# Side-chain variation in a minibinder against an ascorbate-specific EIIA protein

The target is the EIIA component of an ascorbate-specific phosphotransferase system (PTS) from Selenomonadaceae. Its binding site combines a largely hydrophobic helical face with neighbouring loops that carry aromatic, aliphatic and charged side chains.

Target sequence: MIRDVIQDSHILLNMSPKDWQESIRLVAQPLLKEKYITQNYIEAMVNAVKQYGAYIVVGKGVALAHARPEEGVQKLGLSVMTLKDPIAFGNQENDPVKLIFCLAAIDSKAHLDIMRSIVHIINENWKINEIVAQKNLMDFKKTLEKIEENSKND

Starting binder sequence: MTAWERTIRKLAKQIAEILRKHPEFYPVTMSLMASIFLAKEAKNDEEFERIAKKVEKRIKELQQ

Folding the sequences together gives this model.
Amino acid sequence: MIRDVIQDSHILLNMSPKDWQESIRLVAQPLLKEKYITQNYIEAMVNAVKQYGAYIVVGKGVALAHARPEEGVQKLGLSVMTLKDPIAFGNQENDPVKLIFCLAAIDSKAHLDIMRSIVHIINENWKINEIVAQKNLMDFKKTLEKIEENSKND
Amino acid sequence: MTAWERTIRKLAKQIAEILRKHPEFYPVTMSLMASIFLAKEAKNDEEFERIAKKVEKRIKELQQ
């Protein structure tokens, strides 16, 4: 369950980064401070977008920031950020982005497992809209829990 | 196994082969997998096939 891997300090609400690079650096900060990742991992995520374009925008309004585990993942972690002001990454189909995850997975299997869990909570537009509407941590956590439980029953 | 599951398994196998030779493509290929997983959850055959063809094209471009 995603709610079991996201700590309170990993949740950034109503943020207004000026561009996609700042957004990646911001969403990564809780994981950096708590030593889930290294600074090199943050640079690797930014460099991958510069090199390969906005592939991390995986669905309408949603980005999944990540890099190779060997570039600086220390332990399994996930952070999430909602944007007050949606931003462009350069993905014509899915921009603008309003919900960003930063995924620190120790290997590709753990990466895919967490990614499948993320997919279940963002697979419908109403879920994304409900998640990004929350203004405080308690309501955000309740919303995630509700959406995850309903997704298990679908 | 459904046709969608067969397609996803094929694409995942191709990605694994790419990553053995070119581990630098990890962020692109994992993002492609996320997109196809999202397309499967839409439960719309036309949308799934559209996304799957885009992913397959990207995979071929990574292979040269």

The 64-residue binder initially lays its second helix across target Tyr55, Val58, His66 to Pro69 and the helical face from Ser108 to Asn123. Its third helix approaches target Glu93. All mutations are in the binder, and each mutant is compared with the template, the best design up to that point. The structures, and whether each change favours binding, come from computation and have not been checked by experiment.

## 1. Position 26

Phenylalanine in place of Tyr26 is predicted to be helpful. The ring stays against target Ala67, Arg68, Pro69, Ser108 and His111, but loses its contact with His66 and its hydrogen bond to His111. Binder Arg58 gains a hydrogen bond to the backbone of target Tyr52, although these mixed changes do not clearly explain the benefit. This mutant becomes the template.

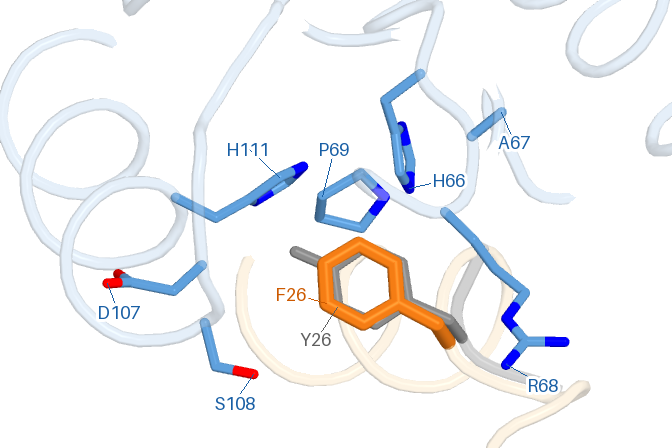
Phenylalanine (orange) in place of Tyr26 (gray), with target residues including Arg68, Pro69 and His111 in blue. In every panel, a dashed line is a polar contact in that particular model; the text follows the consensus of the predictions, so the two can differ.

## 2. Positions 28 and 54

Combining glycine in place of Val28 with histidine in place of Lys54 is predicted to be very harmful. In the template, valine rests on target Tyr52 and Tyr55, and lysine forms a salt bridge with target Glu93. The mutant cannot be placed reliably on the target. Glycine may remove packing and loosen the helix, but neither mutation is tested alone.

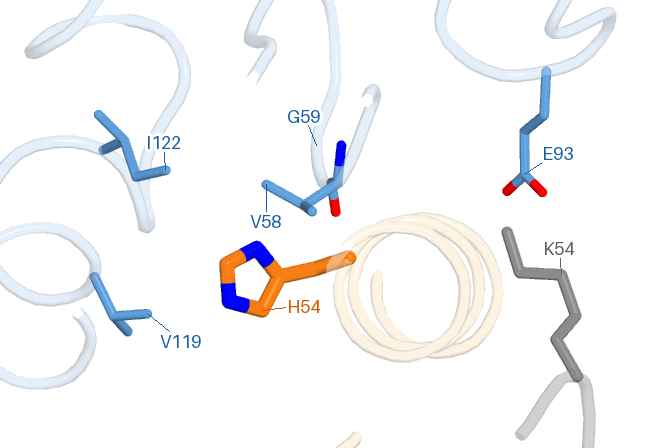
Histidine in place of Lys54, overlaid on the template's pose near target Gly59 and Glu93.

## 3. Position 19

Tyrosine in place of Leu19 is predicted to be harmless, with no advantage over the template, which is retained. This first-helix leucine only grazes target Ser108, and tyrosine makes no lasting contact, suggesting a peripheral position.

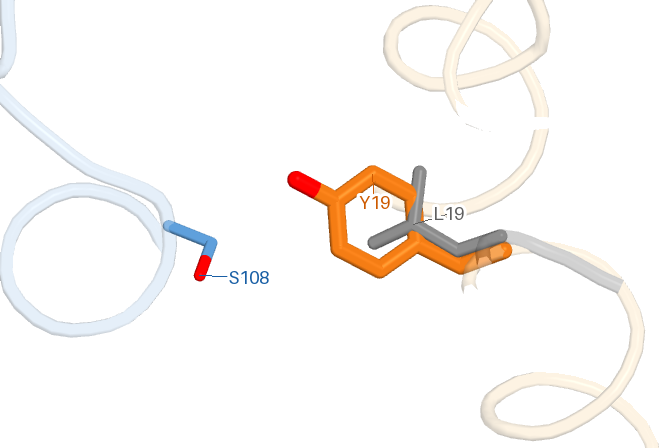
Tyrosine in place of Leu19, shown with target Ser108.

## 4. Positions 38 and 41

Proline in place of Leu38, with asparagine in place of Glu41, is predicted to be severely harmful. The leucine lies against target Val119 and Asn123, while the glutamate only brushes that region. No dependable binding arrangement emerges for the mutant. Proline lacks a backbone amide hydrogen and could distort the second helix, though asparagine may also contribute.

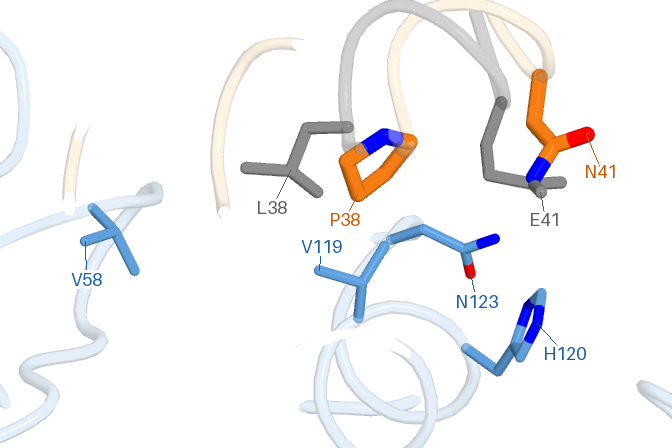
Proline in place of Leu38 and asparagine in place of Glu41, overlaid on the template's pose beside target Val119 and Asn123.

## 5. Positions 27 and 34

The pairing of aspartate in place of Pro27 and isoleucine in place of Ala34 is predicted to be very harmful. Aspartate keeps the backbone hydrogen bond to target His66 but gives up packing against target Ala48, Tyr55 and Arg68. Isoleucine adds target Leu64 to alanine's partners, Val58 and Met115. A partly buried charge or crowding by the larger residue could be responsible.

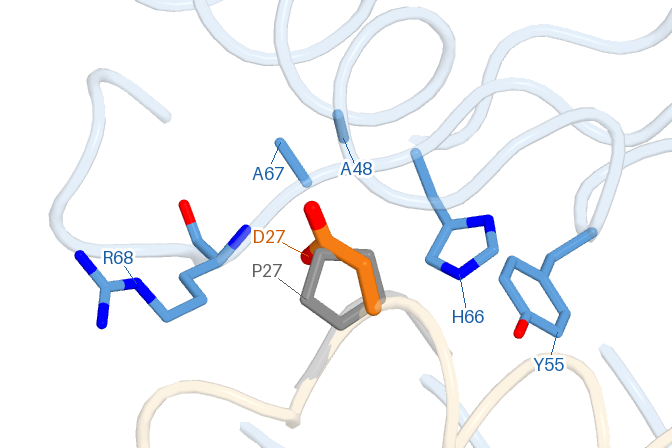
Aspartate in place of Pro27, with target Tyr55, His66, Ala67 and Arg68.

## 6. Positions 26, 31 and 38

This mutant has methionine in place of Phe26, glutamate in place of Ser31 and serine in place of Leu38, a set predicted to be strongly harmful. The original residues engage three separate patches, around target Pro69, Tyr55 and Val119 respectively. The mutant's placement is too uncertain to show which disturbance matters most.

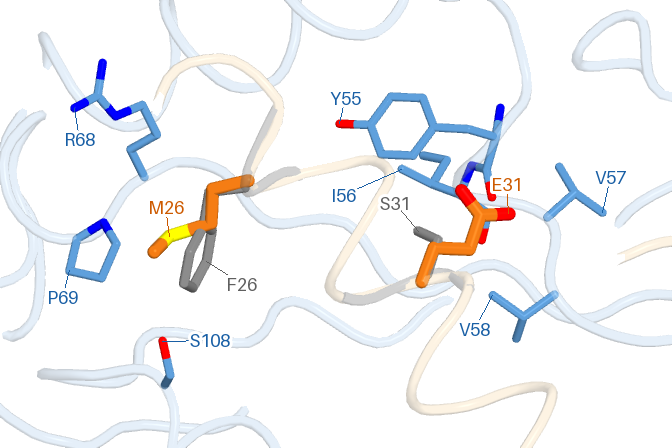
Methionine in place of Phe26 and glutamate in place of Ser31, overlaid on the template's pose near target Tyr55, Val58 and Pro69.

## 7. Positions 27 and 41

Glutamine in place of Pro27, together with leucine in place of Glu41, is predicted to be helpful. Glutamine trades some of proline's packing for hydrogen bonds to the target backbone at Met45, Val49 and His66. Leucine settles against target Val119, His120 and Asn123, which glutamate scarcely reaches, and plausibly suits this partly nonpolar surface better. Either could supply the gain, and both enter the template.

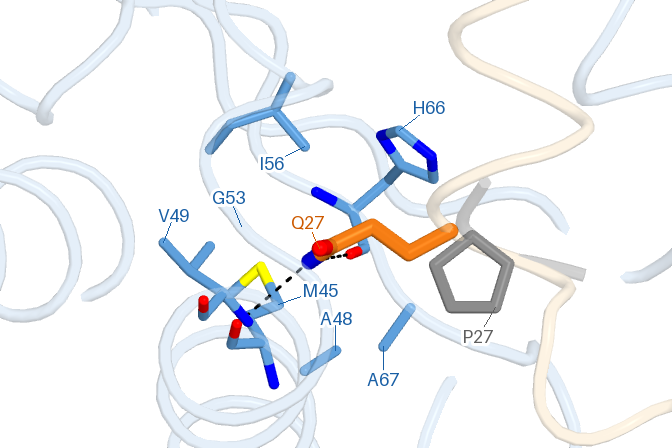
Glutamine in place of Pro27, among target Met45, Ala48, Val49 and His66.

## 8. Position 31

Tryptophan in place of Ser31 is predicted to be very harmful. Serine fits against target Tyr55 and hydrogen-bonds to its backbone, whereas tryptophan lies against target Val58, Met115 and Val119. Binder Gln27 also loses hydrogen bonds, suggesting that the bulky ring cannot be housed without disturbing its neighbours.

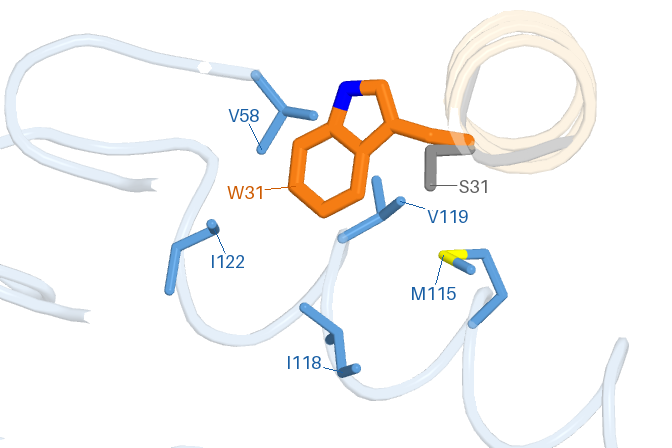
Tryptophan in place of Ser31 near target Val58, Met115 and Val119, with the template overlaid on the mutant's pose.

## 9. Positions 25 and 54

With isoleucine in place of Phe25 and histidine in place of Lys54, the change is predicted to be harmful. Isoleucine preserves the binder loop's contact with target Tyr52. Histidine makes no stable contact, however, and target Glu93 loses its salt bridges to binder positions 50 and 54. Leaving that target loop without replacement interactions may explain the decline.

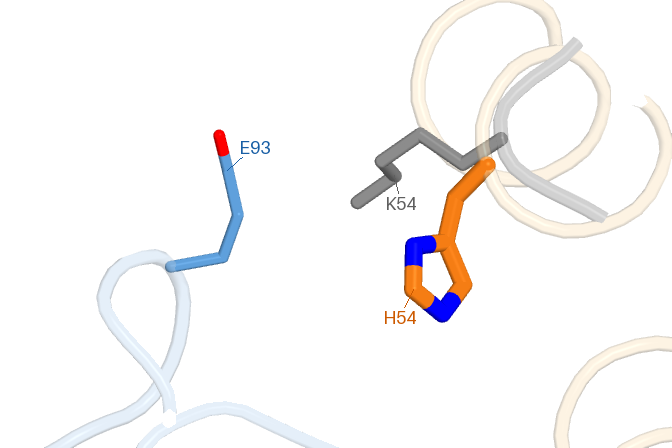
Histidine in place of Lys54, shown with target Glu93.

## 10. Positions 27, 35 and 54

Proline in place of Gln27, methionine in place of Ser35 and glutamine in place of Lys54 are together predicted to be helpful. Proline exchanges side-chain hydrogen bonds for renewed packing against target Tyr55, Ala67 and Arg68. Methionine makes a hydrophobic contact with target Val58, which serine only skims. Glutamine forfeits the salt bridge but stays against target Glu93 and hydrogen-bonds to target Asn94. Their contributions cannot be separated, and all three pass into the template.

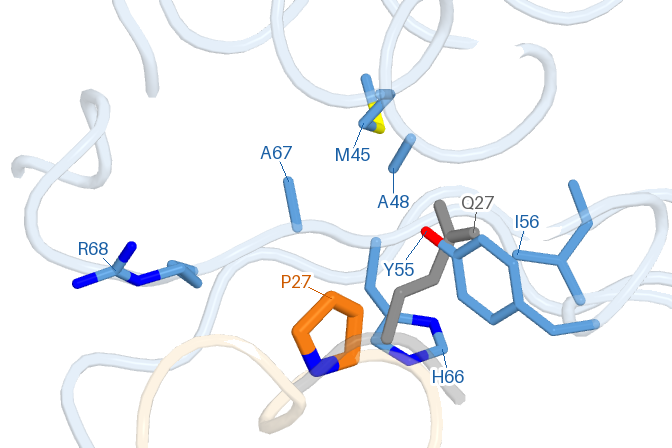
Proline in place of Gln27, with target Tyr55, His66, Ala67 and Arg68.

## 11. Position 24

Alanine in place of Glu24 is predicted to be neutral, so the template stands. Both loop residues make only glancing contact with target Tyr52 and Arg68, and the negative charge appears to add little.

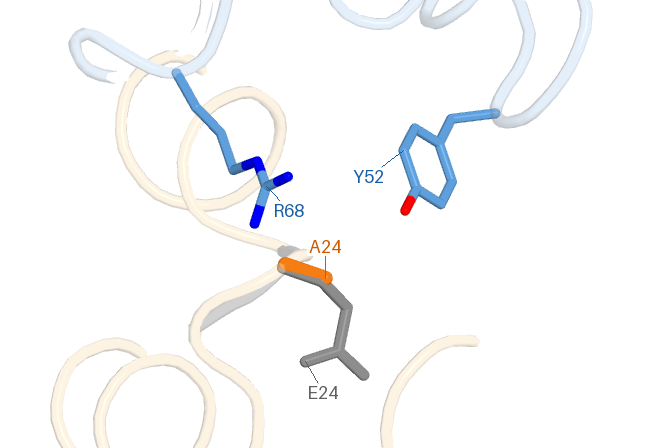
Alanine in place of Glu24, near target Tyr52 and Arg68.

## 12. Positions 28 and 63

Introducing isoleucine in place of Val28 and arginine in place of Gln63 is predicted to be harmless. Isoleucine, branched and nonpolar like valine, meets the same target rings, Tyr52 and Tyr55. Position 63 has no persistent target contact in either form. Neither mutation is kept.

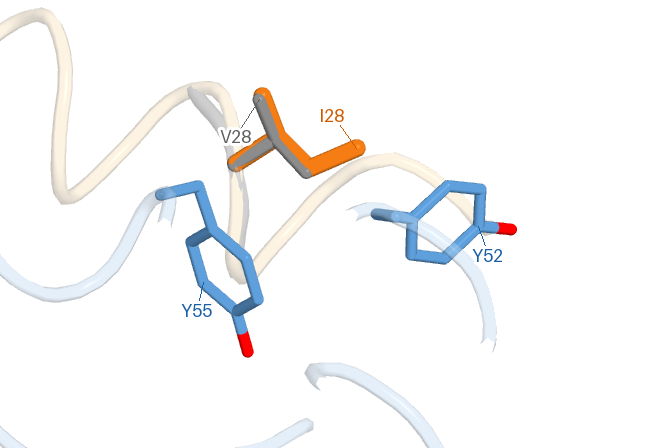
Isoleucine in place of Val28, beside target Tyr52 and Tyr55.

## 13. Positions 26 and 58

Tyrosine in place of Phe26, with threonine in place of Arg58, is predicted to be neutral, and the template is unchanged. Tyrosine restores the hydrogen bond to target His111, while threonine loses arginine's bond to the backbone of target Tyr52. Given the earlier preference for phenylalanine, the contacts do not readily explain the lack of a penalty.

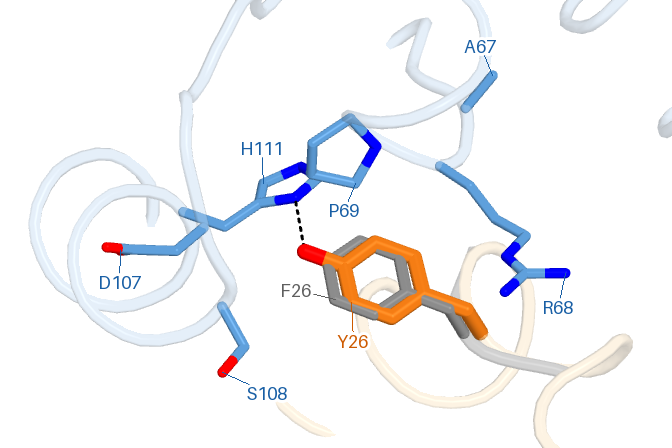
Tyrosine in place of Phe26, with target Arg68, Pro69 and His111.

## 14. Positions 24 and 31

Aspartate in place of Glu24 and methionine in place of Ser31 are jointly predicted to be very harmful. The aspartate backbone hydrogen-bonds to target Tyr52. Methionine reaches target Tyr55, Ile56, Val58, Leu64 and His66 but sacrifices serine's hydrogen bond. Since position 24 tolerates alanine, methionine is the likelier cause despite its broader packing.

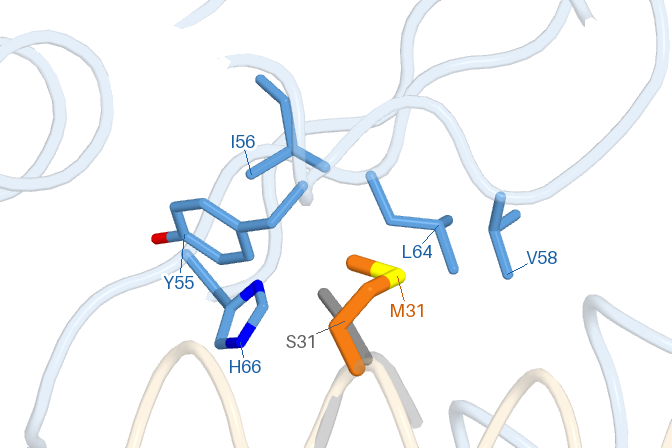
Methionine in place of Ser31, among target Tyr55, Ile56, Val58, Leu64 and His66.

## 15. Positions 27, 30 and 54

The combination of asparagine in place of Pro27, valine in place of Met30 and arginine in place of Gln54 is predicted to be severely harmful. Asparagine adds hydrogen bonds to target Tyr55 and Arg68, and arginine forms a salt bridge with target Glu93. The shorter valine touches target His66 and Met115 but relinquishes Ser108, His111 and Leu112. That lost packing may outweigh the polar gains, although no mutation is isolated.

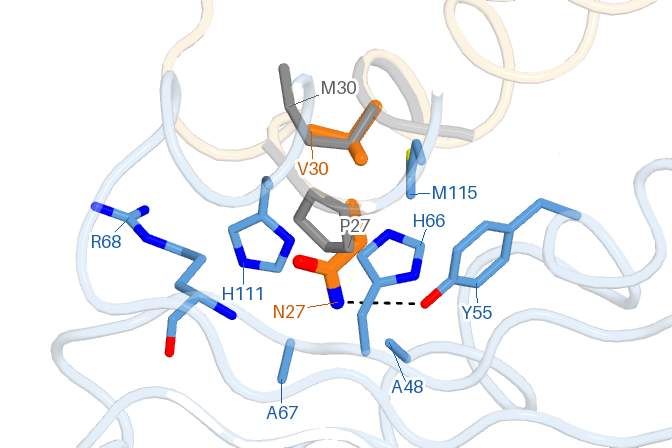
Asparagine in place of Pro27 and valine in place of Met30, with target Tyr55, His66, His111 and Met115.

## 16. Positions 25, 27 and 41

Glutamate in place of Phe25, leucine in place of Pro27 and glutamate in place of Leu41 are collectively predicted to be harmful. Position 25 still meets target Tyr52, while the packing of position 27 moves to target Ala48 and Ile56. Position 41 keeps target Asn123 but loses Val119 and His120, which may account for part of the cost.

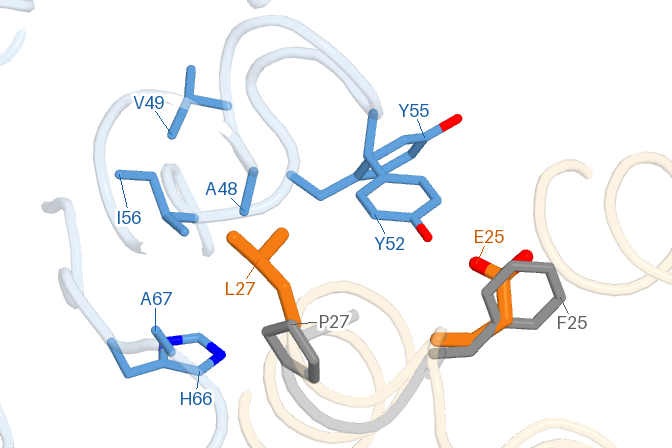
Leucine in place of Pro27 and glutamate in place of Phe25, near target Ala48, Tyr52 and Ile56.

## 17. Position 31

On its own, leucine in place of Ser31 is predicted to be very harmful. The hydrogen bond to target Tyr55 disappears, the binder shifts, and leucine merely grazes target Met115. Binder Met35 also leaves target Val58. This site seems to require a small side chain, a hydroxyl group, or both.

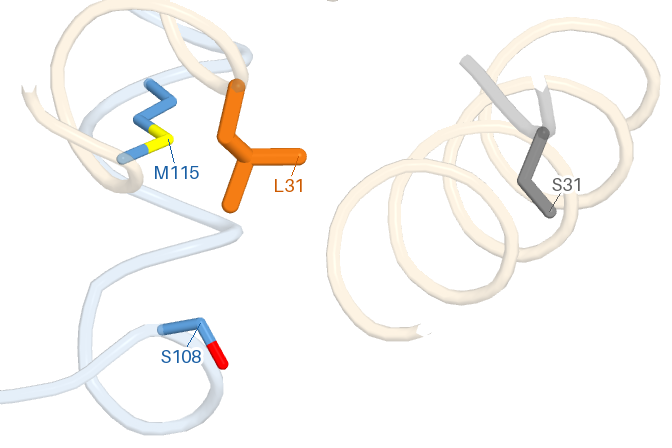
Leucine in place of Ser31, with target Ser108 and Met115 and the template overlaid on the mutant's pose.

## 18. Positions 23 and 25

Isoleucine in place of Pro23, with lysine in place of Phe25, is predicted to be harmless but is not adopted. Isoleucine engages target Arg68 more fully than proline does. Lysine maintains the contact with target Tyr52, so an aromatic ring seems unnecessary at this loop position.

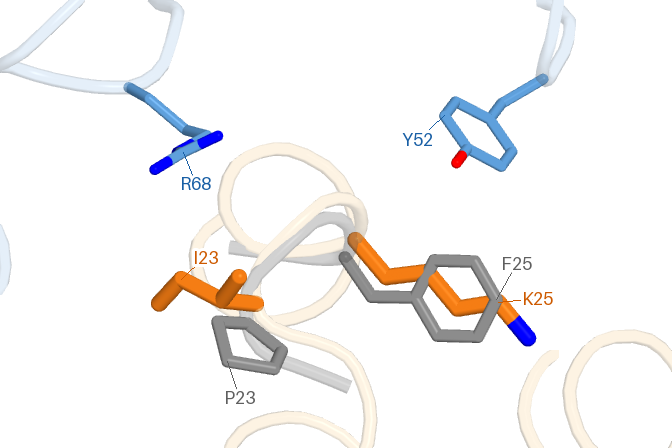
Lysine in place of Phe25 and isoleucine in place of Pro23, beside target Tyr52 and Arg68.

## 19. Positions 24, 41 and 50

Taken together, glycine in place of Glu24, phenylalanine in place of Leu41 and lysine in place of Arg50 are predicted to be strongly harmful. Position 24 remains marginal, but the binder moves. Phenylalanine loses leucine's hold on target Val119, His120 and Asn123, and lysine loses arginine's hydrogen bond to target Asn94. A poorly fitting ring is one possible cause, and added loop flexibility is another.

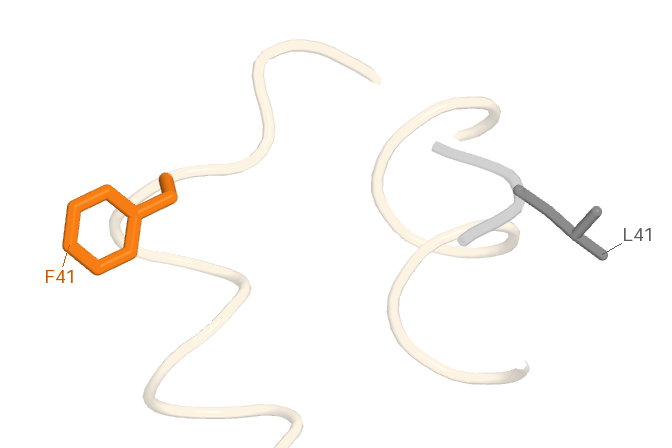
Phenylalanine in place of Leu41, with the template overlaid on the mutant's pose and no target residue near enough to draw.

## The resulting design and the target's preferences

The best design is mutant 10, which is predicted to bind far better than the start. It carries phenylalanine in place of Tyr26, methionine in place of Ser35, leucine in place of Glu41 and glutamine in place of Lys54, and its interface is modelled with confidence.

Final binder sequence: MTAWERTIRKLAKQIAEILRKHPEFFPVTMSLMAMIFLAKLAKNDEEFERIAKQVEKRIKELQQ

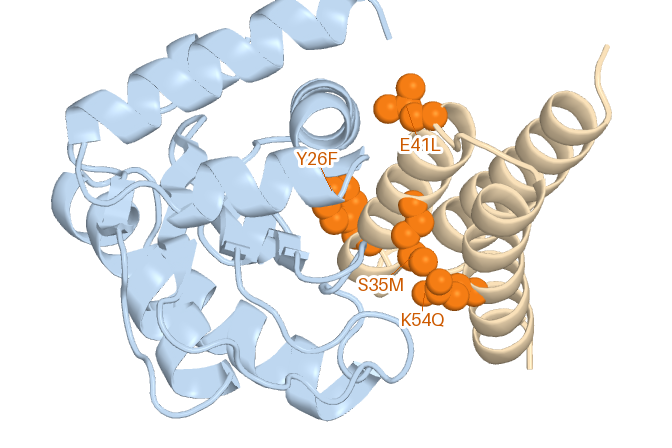
The final complex, with the target pale blue, the binder pale orange and side chains that differ from the start as orange spheres.

The predictions favour a mostly hydrophobic second helix. Binder Phe26 lies against target Pro69 and His111, Pro27 against the target loop around Ala67, and valine or isoleucine at position 28 against target Tyr52 and Tyr55. Binder Met30, Ala34, Met35, Leu38 and Leu41, with the unvaried Met33 and Phe37, cover target Val58 and the helical face through Asn123. Within this surface, the clearest preference is for the small, polar Ser31 of the binder, hydrogen-bonded to the backbone of target Tyr55. On the third helix, Arg50 and Gln54 provide polar partners for target Asn94, while binder positions 19, 23 to 25 and 63 appear more permissive.

Above all, the predictions argue against larger side chains at binder position 31. On the weaker evidence of combined mutations, they also discourage glycine at 28, proline or serine at 38, valine at 30, isoleucine at 34, glutamate or phenylalanine at 41, histidine at 54, and aspartate, asparagine or leucine at 27.